Mutations in a nanobody against the anti-sigma F factor antagonist

A lone histidine, set in a loop, stands out in an otherwise largely helical site on the anti-sigma F factor antagonist. The site also offers aliphatic side chains, small serines and glycines, and several basic residues. All structures and binding outcomes described here come from computational prediction, and none has been measured in the laboratory.

Target sequence: MVNYSLEHKNLYIEFMCSELDHHVANEIREEIDNLLSVNQVKNVVFNFENINFMDSSGIGVIIGRYKKISNEGGRVSVINISSRVKKIFDLSGLNKIIGIYDTYEEALSSL

Starting nanobody sequence: QVQLQESGGGLVQPGGSLRLSCAASGTLADIFALGWYRQAPGKERELVASITSLDVTDYAESVEGRFTISRDNVKNTLYLQMNSLKPEDTAMYYCRDEDEGSWGQGTQVTVSS

Predicted starting complex, target first:
Amino acid sequence: MVNYSLEHKNLYIEFMCSELDHHVANEIREEIDNLLSVNQVKNVVFNFENINFMDSSGIGVIIGRYKKISNEGGRVSVINISSRVKKIFDLSGLNKIIGIYDTYEEALSSL
Amino acid sequence: QVQLQESGGGLVQPGGSLRLSCAASGTLADIFALGWYRQAPGKERELVASITSLDVTDYAESVEGRFTISRDNVKNTLYLQMNSLKPEDTAMYYCRDEDEGSWGQGTQVTVSS
């Protein structure tokens, strides 16, 4: 459900689903957690390019990984978020703890 | 890992009310996203209501105006107030820690005359 790359302890994740919701959340959560368990990861950048909708389960996927990364002193960022999904992000309060950027390069600069 | 336990289900007549509770073994305030789900026999588990740590709520269209999700961080409990119950609300109801994806055990709600 995700494509990924890892460079300099920065894990880049692209969601391959169009909706980050309760139908896919369990599988995505397990995929990301496995990547975090078998690699040395400091920071995570989520690419929301394909995401058109997110429910509370999708919010949970993001915040649960944020908690894991933040606990070890790292940061979580999001790129390519649509205006519709950004409204969900902002109304849920995630914008207060997760940086939103236009590009991967900008997200990396903030690290 | 936070453990969740639902209670408050039961048999109720159409038009009646029930209040479901979800007690957390850990600190409920540490969970950013919480939800109530339900599963009727032979159907997929569906989201009913959700609430964030900033008290932002959302509801399934089928229950909006009738159900109210709330939480009490002092009592360490998530609630679902269900009013104007209909037979189609009959289901097993589950609370969920959306951050970790863990479920409670469920509590049965049956709306029948």

Numbering runs sequentially along each chain and follows no antibody scheme. In CDR1 of the starting nanobody, Phe32 rests against target Ile59, Ile63 and Ser92, and Asp30 forms a backbone hydrogen bond with target Lys67. In CDR3, Arg96 hydrogen-bonds to target Asn26, Glu98 to target Arg29 and Ser57, and Asp99 pairs with target Lys67. This design is the first lead, and each mutant is built on and compared with the current lead.

Thr52→Val/Leu54→Glu alters CDR2, where Thr52 has no stable contact and Leu54 only grazes target Ser92 and Gly93. Predicted binding is much stronger, and the mutant becomes the current lead. Val52 settles against target Ser56, Ile59 and Ser92, binder Asp58 gains hydrogen bonds to target Ser56, and Glu54 makes no lasting contact. Replacing a hydroxyl with a methyl group plausibly suits the surface around target Ile59, although the effects of the two mutations cannot be separated.

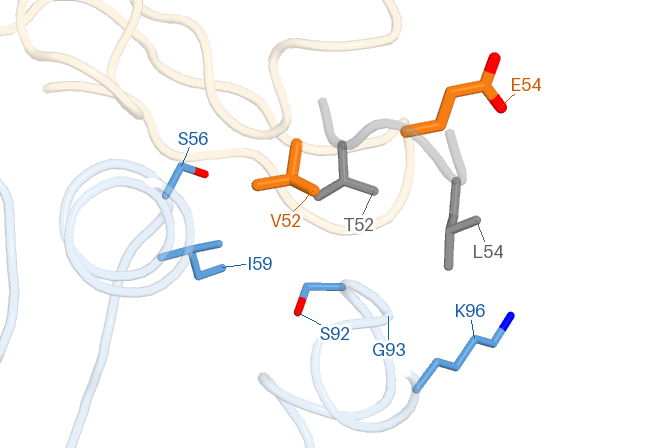
Thr52→Val/Leu54→Glu is shown near target Ser56, Ile59, Ser92 and Gly93, with old side chains in gray, new ones in orange and target residues in blue. The close-ups each come from a single predicted structure, whose polar contacts are dashed; only those that persist from model to model count as bonds in the text.

Glu98→Gln/Gly101→Trp changes CDR3. Glu98 sits against target Ser57, hydrogen-bonding to it and, through the backbone, to target Arg29, which Gly101 only brushes. The pair is predicted to weaken binding greatly. Trp101 lies against target Asn26 and Arg29, while Gln98 keeps only the bond to Ser57. Either the lost negative charge near an arginine or the added bulk could be responsible.

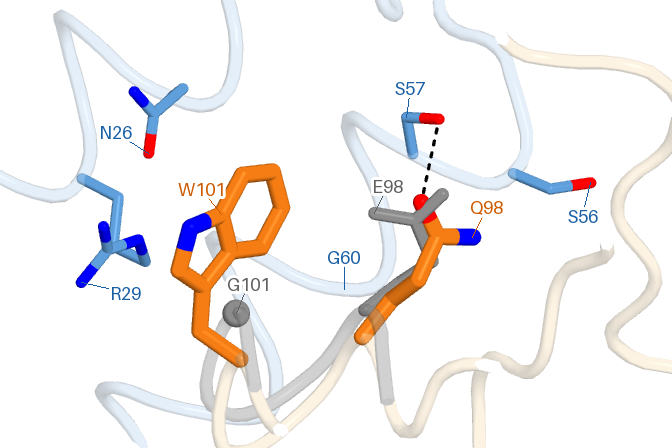
Glu98→Gln/Gly101→Trp is shown with target Asn26, Arg29, Ser56 and Ser57.

Val56→Lys replaces a CDR2 residue in contact with target Leu91 and Ser92. The mutation is expected to enhance affinity and is carried forward. Lys56 still leans on Leu91, binder Tyr37 gains contact with target His22, and binder Glu98 meets target Ser56, whose bonds to binder Asp58 are lost. The aliphatic stem of lysine may stand in for valine, but these mixed changes do not clearly explain the gain.

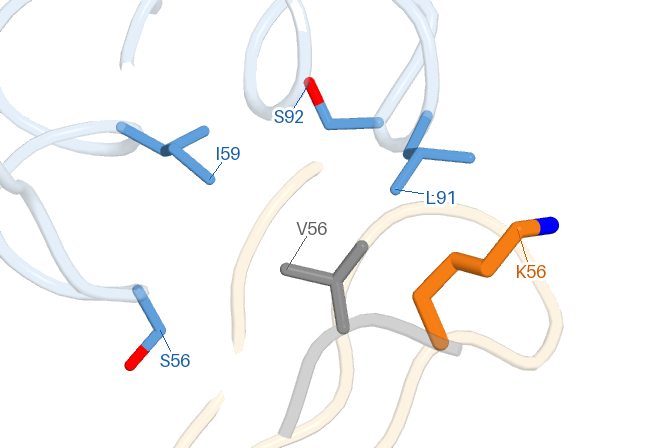
Val56→Lys is shown with target Ser56, Ile59, Leu91 and Ser92.

Ser50→Ile enlarges a CDR2 residue that lightly touches target Ser56. This is predicted to be very harmful. The mutant cannot be placed reliably on the target, so its contacts are unknown. A branched hydrophobic side chain may simply lack room so close to the target helix.

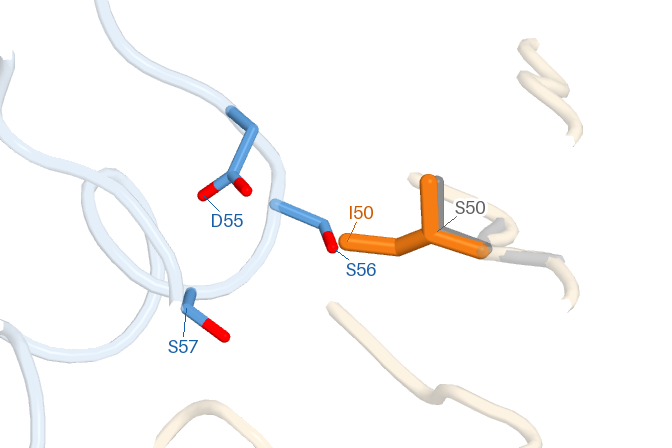
Ser50→Ile is overlaid on the current lead's pose, beside target Asp55, Ser56 and Ser57.

Gly101→Leu adds a side chain where CDR3 skims target Arg29. Predicted binding is weaker. Leu101 reaches target Ala25, Arg29 and Ser57, and its neighbors form new hydrogen bonds, but the backbone bonds from binder Glu98 to target Arg29 and from binder Asp99 to target Arg65 disappear. The tryptophan-containing mutant also loses the first of these, which suggests that bulk here displaces the loop.

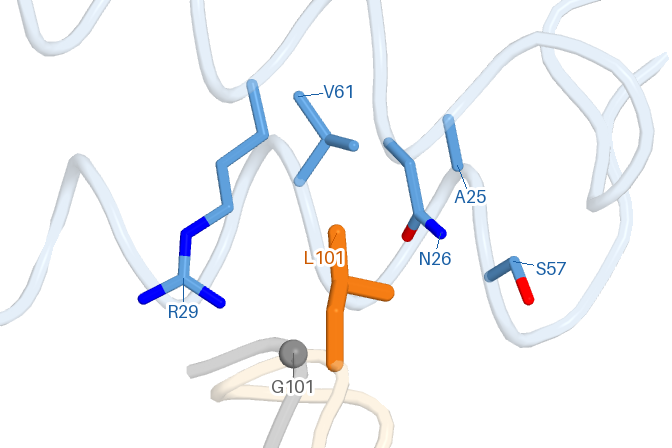
Gly101→Leu appears with target Ala25, Asn26, Arg29 and Ser57.

Glu100→Pro affects the adjacent CDR3 residue, which has only marginal contact with target Arg29, Arg65 and Lys68. The mutation is expected to reduce affinity sharply. Pro100 makes a backbone hydrogen bond to Arg29, among other new contacts. However, binder Asp99 loses target Ile63 and Arg65, and binder Asp30 loses its bond to target Lys67. Proline probably reshapes the loop, and it also removes a negative charge from a basic neighborhood.

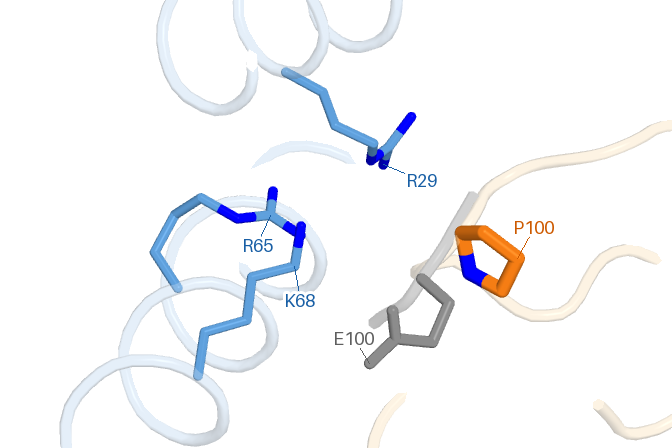
Glu100→Pro appears with target Arg29, Arg65 and Lys68.

Ala33→Ile modifies a CDR1 residue just within reach of target Ser56, Ile59 and Gly60. Predicted binding is far weaker, and no dependable model of the complex emerges. A glycine on the target helix allows close approach, and isoleucine likely needs more space than that approach leaves.

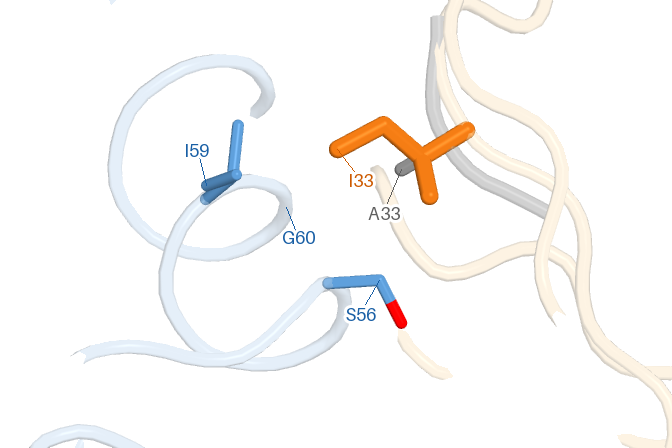
Ala33→Ile is drawn with target Ser56, Ile59 and Gly60.

Arg96→Tyr replaces a CDR3 residue that hydrogen-bonds to target Asn26 while lying near the like charge of target Arg29. The change is predicted to be harmful. Tyr96 hydrogen-bonds to both Asn26 and Arg29 and removes the apparent repulsion, so the contacts do not account for the result.

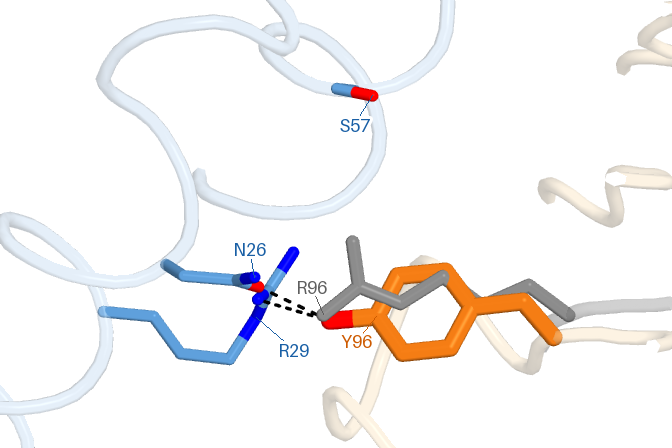
Arg96→Tyr is drawn with target Asn26, Arg29 and Ser57.

Ser53→Gly removes a CDR2 side chain at a position that grazes target Ser92. It is predicted to strengthen binding, and this mutant becomes the current lead. Gly53 touches Ser92 just as lightly, but binder Phe32 now also reaches target Ile97. The effect may be indirect, with a more flexible CDR2 letting the neighboring CDR1 ring seat more deeply.

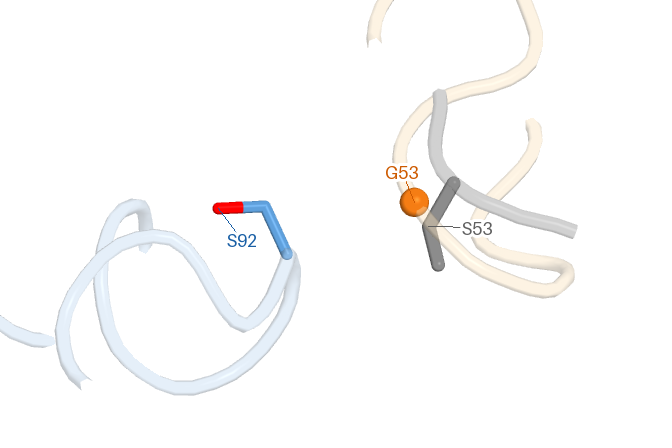
Ser53→Gly is shown beside target Ser92.

Ser50→Arg/Asp99→Ala spans CDR2 and CDR3. Ser50 brushes target Ser56, while Asp99 rests on target Ile63, makes a backbone hydrogen bond to target Arg65 and forms a salt bridge with target Lys67. Together the mutations are expected to reduce affinity severely, and the binding geometry becomes uncertain. Crowding at binder position 50 would agree with the isoleucine mutant, but loss of the salt bridge is also a plausible cause.

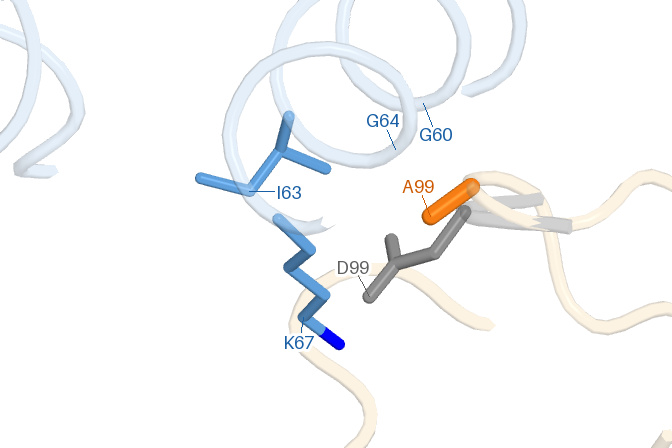
Asp99→Ala is overlaid on the current lead's pose, with target Gly60, Ile63, Gly64 and Lys67.

Phe32→Tyr/Glu100→Asp combines changes in CDR1 and CDR3. Phe32 occupies a pocket of target Ile59, Ile63, Ser92, Leu94 and Ile97, and Glu100 skims target Arg29, Arg65 and Lys68. Predicted binding is weaker for the pair. Tyr32 hydrogen-bonds to the backbone of Ser92 but no longer fits closely against that residue or Ile97, and Asp100 falls short of Lys68. This mutant alone cannot show which change matters.

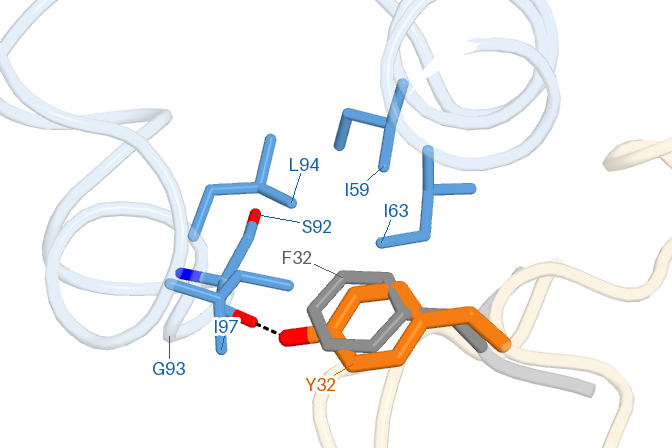
Phe32→Tyr is shown among target Ile59, Ile63, Ser92, Leu94 and Ile97.

Phe32→Leu exchanges the ring in that same pocket for an aliphatic side chain. The mutation is predicted to weaken binding. Leu32 retains target Ile59, Ile63 and Leu94 but loses Ser92 and Ile97, while binder Ala33 gains contact with target Ser56. Leucine is suitably hydrophobic but appears too small to fill the space.

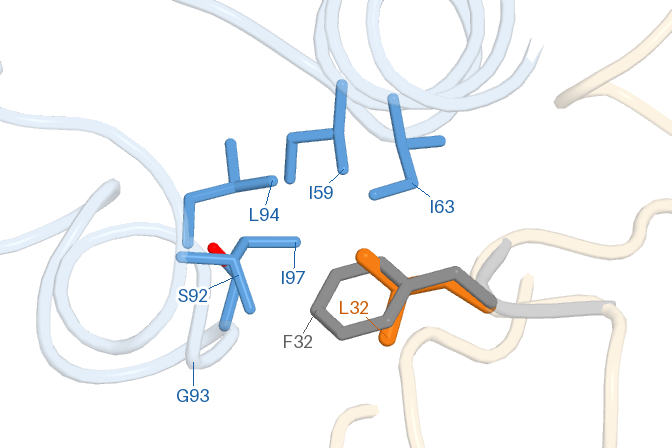
Phe32→Leu is shown among target Ile59, Ile63, Ser92, Leu94 and Ile97.

Phe32→Tyr, made on its own, adds a hydroxyl to the ring enclosed by this pocket. It is expected to reduce affinity. Tyr32 keeps most of the contacts and bonds to the backbone of target Ser92, but target Ile97 is lost. The new bond apparently does not repay the cost of a polar group in a largely nonpolar pocket, and tyrosine could suffice to explain the loss with Phe32→Tyr/Glu100→Asp.

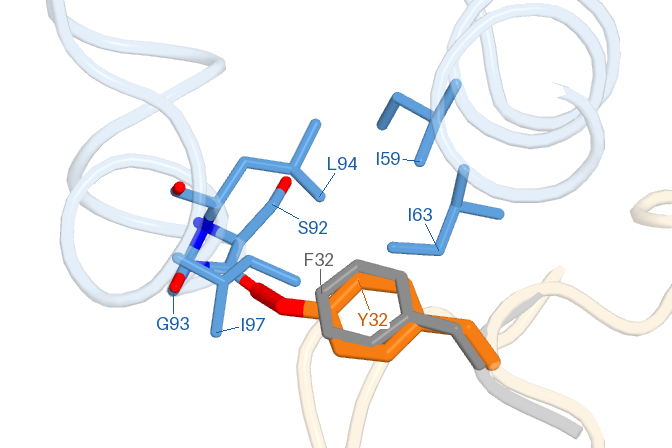
Phe32→Tyr appears with target Ile59, Ile63, Ser92, Gly93, Leu94 and Ile97.

Phe32→Ile puts a β-branched residue in place of the ring that spans the pocket from target Ile59 to Ile97. Predicted binding is much weaker. Ile32 holds only target Ile63, and binder Lys56 loses target Leu91. Since leucine is the same size and costs less, shape seems to matter as well as volume, with branching near the backbone limiting reach into the pocket.

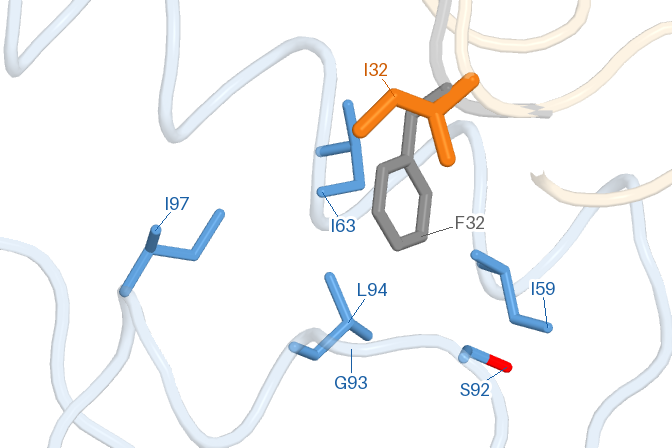
Phe32→Ile appears with target Ile59, Ile63, Ser92, Leu94 and Ile97.

Ile31→Val/Phe32→Tyr changes both the pocket residue and its CDR1 neighbor, which lightly touches target Lys67. The combination is predicted to be harmful. Val31 keeps that faint contact, while Tyr32 again bonds to the backbone of target Ser92 and loses target Ile97. The result resembles that of tyrosine alone, with no sign that a smaller neighbor compensates.

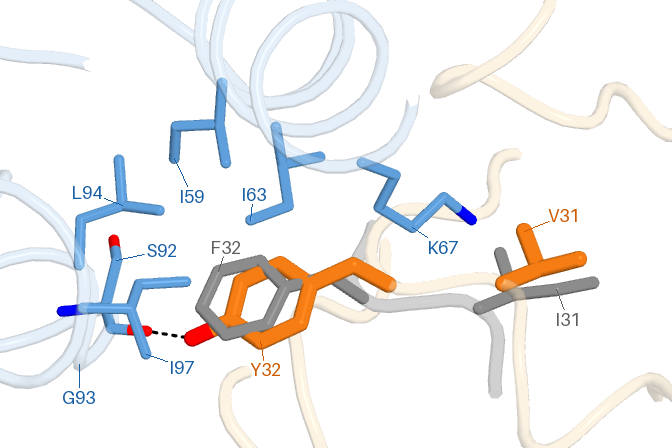
Ile31→Val/Phe32→Tyr is drawn with target Ile59, Ile63, Lys67, Ser92, Leu94 and Ile97.

Lys56→Leu removes the charge from the CDR2 residue now lying against target Leu91 and Ser92. The mutation is predicted to be harmless but brings no clear gain, so the current lead keeps lysine. Leu56 makes the same contacts, although binder Val52 loses target Ser92. A positive charge therefore seems unnecessary here, and both residues may serve by offering a longer aliphatic chain than valine.

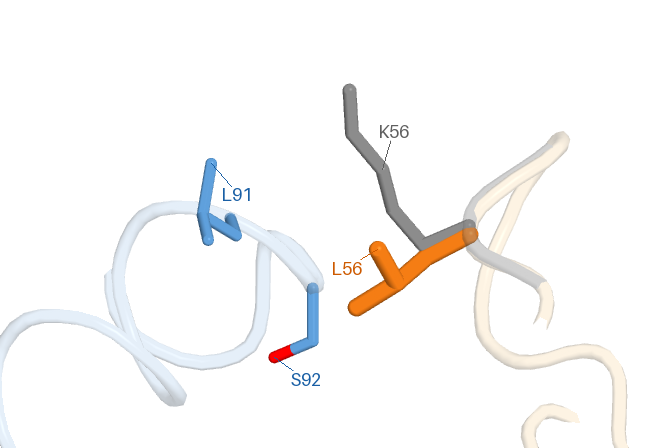
Lys56→Leu is drawn beside target Leu91 and Ser92.

Ala33→Gln places a longer, polar side chain where CDR1 just meets target Ser56, Ile59 and Gly60. It is predicted to weaken binding greatly, and the mutant has no well-defined position on the target. Glutamine and isoleucine differ in chemistry yet fare alike, which points to size as the likely constraint.

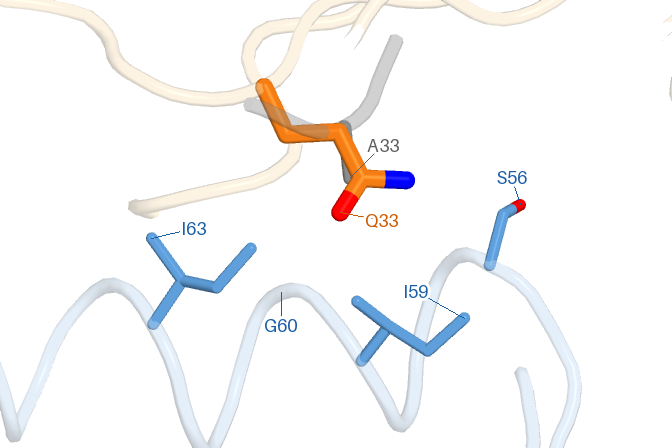
Ala33→Gln is shown with target Ser56, Ile59, Gly60 and Ile63.

The best design overall carries Thr52→Val/Ser53→Gly/Leu54→Glu/Val56→Lys, all in CDR2. Its predicted binding is much stronger than that of the starting nanobody, and its interface is modelled with confidence.

Final nanobody sequence: QVQLQESGGGLVQPGGSLRLSCAASGTLADIFALGWYRQAPGKERELVASIVGEDKTDYAESVEGRFTISRDNVKNTLYLQMNSLKPEDTAMYYCRDEDEGSWGQGTQVTVSS

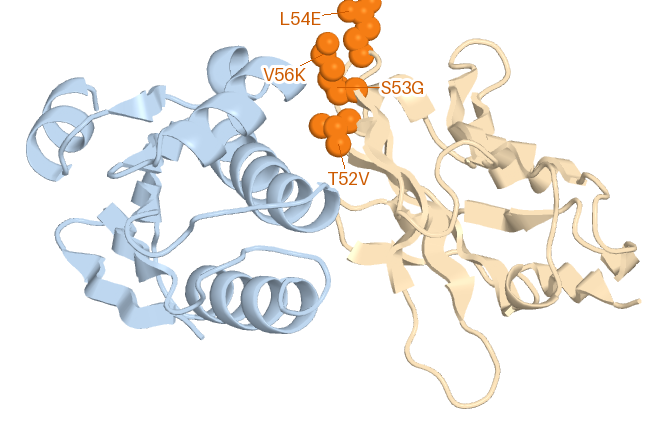
The whole final complex is shown with the target in pale blue, the binder in pale orange and the side chains that differ from the start as orange spheres.

The predictions favor a binder that fills the pocket of target Ile59, Ile63, Ser92, Leu94 and Ile97 with phenylalanine at position 32, in preference to tyrosine, leucine and especially isoleucine. In CDR2 they favor a small hydrophobic Val52, tested only together with Glu54, followed by glycine at 53 and a lysine or leucine at 56 to lie against target Leu91. Framework Tyr37 and Leu47 cover target His22, and binder Asp30 holds target Lys67 through a backbone bond.

Along the polar, basic part of the site, the predictions favor the original CDR3, with Arg96 bonded to target Asn26, acidic Glu98 to target Arg29 and Ser57, and acidic Asp99 paired with target Lys67. They disfavor larger side chains at binder Ala33, Ser50 and Gly101, and proline at position 100. Small residues with little contact appear to let the two surfaces close, and new contacts are not expected to help when they displace those of Phe32 or the CDR3 backbone.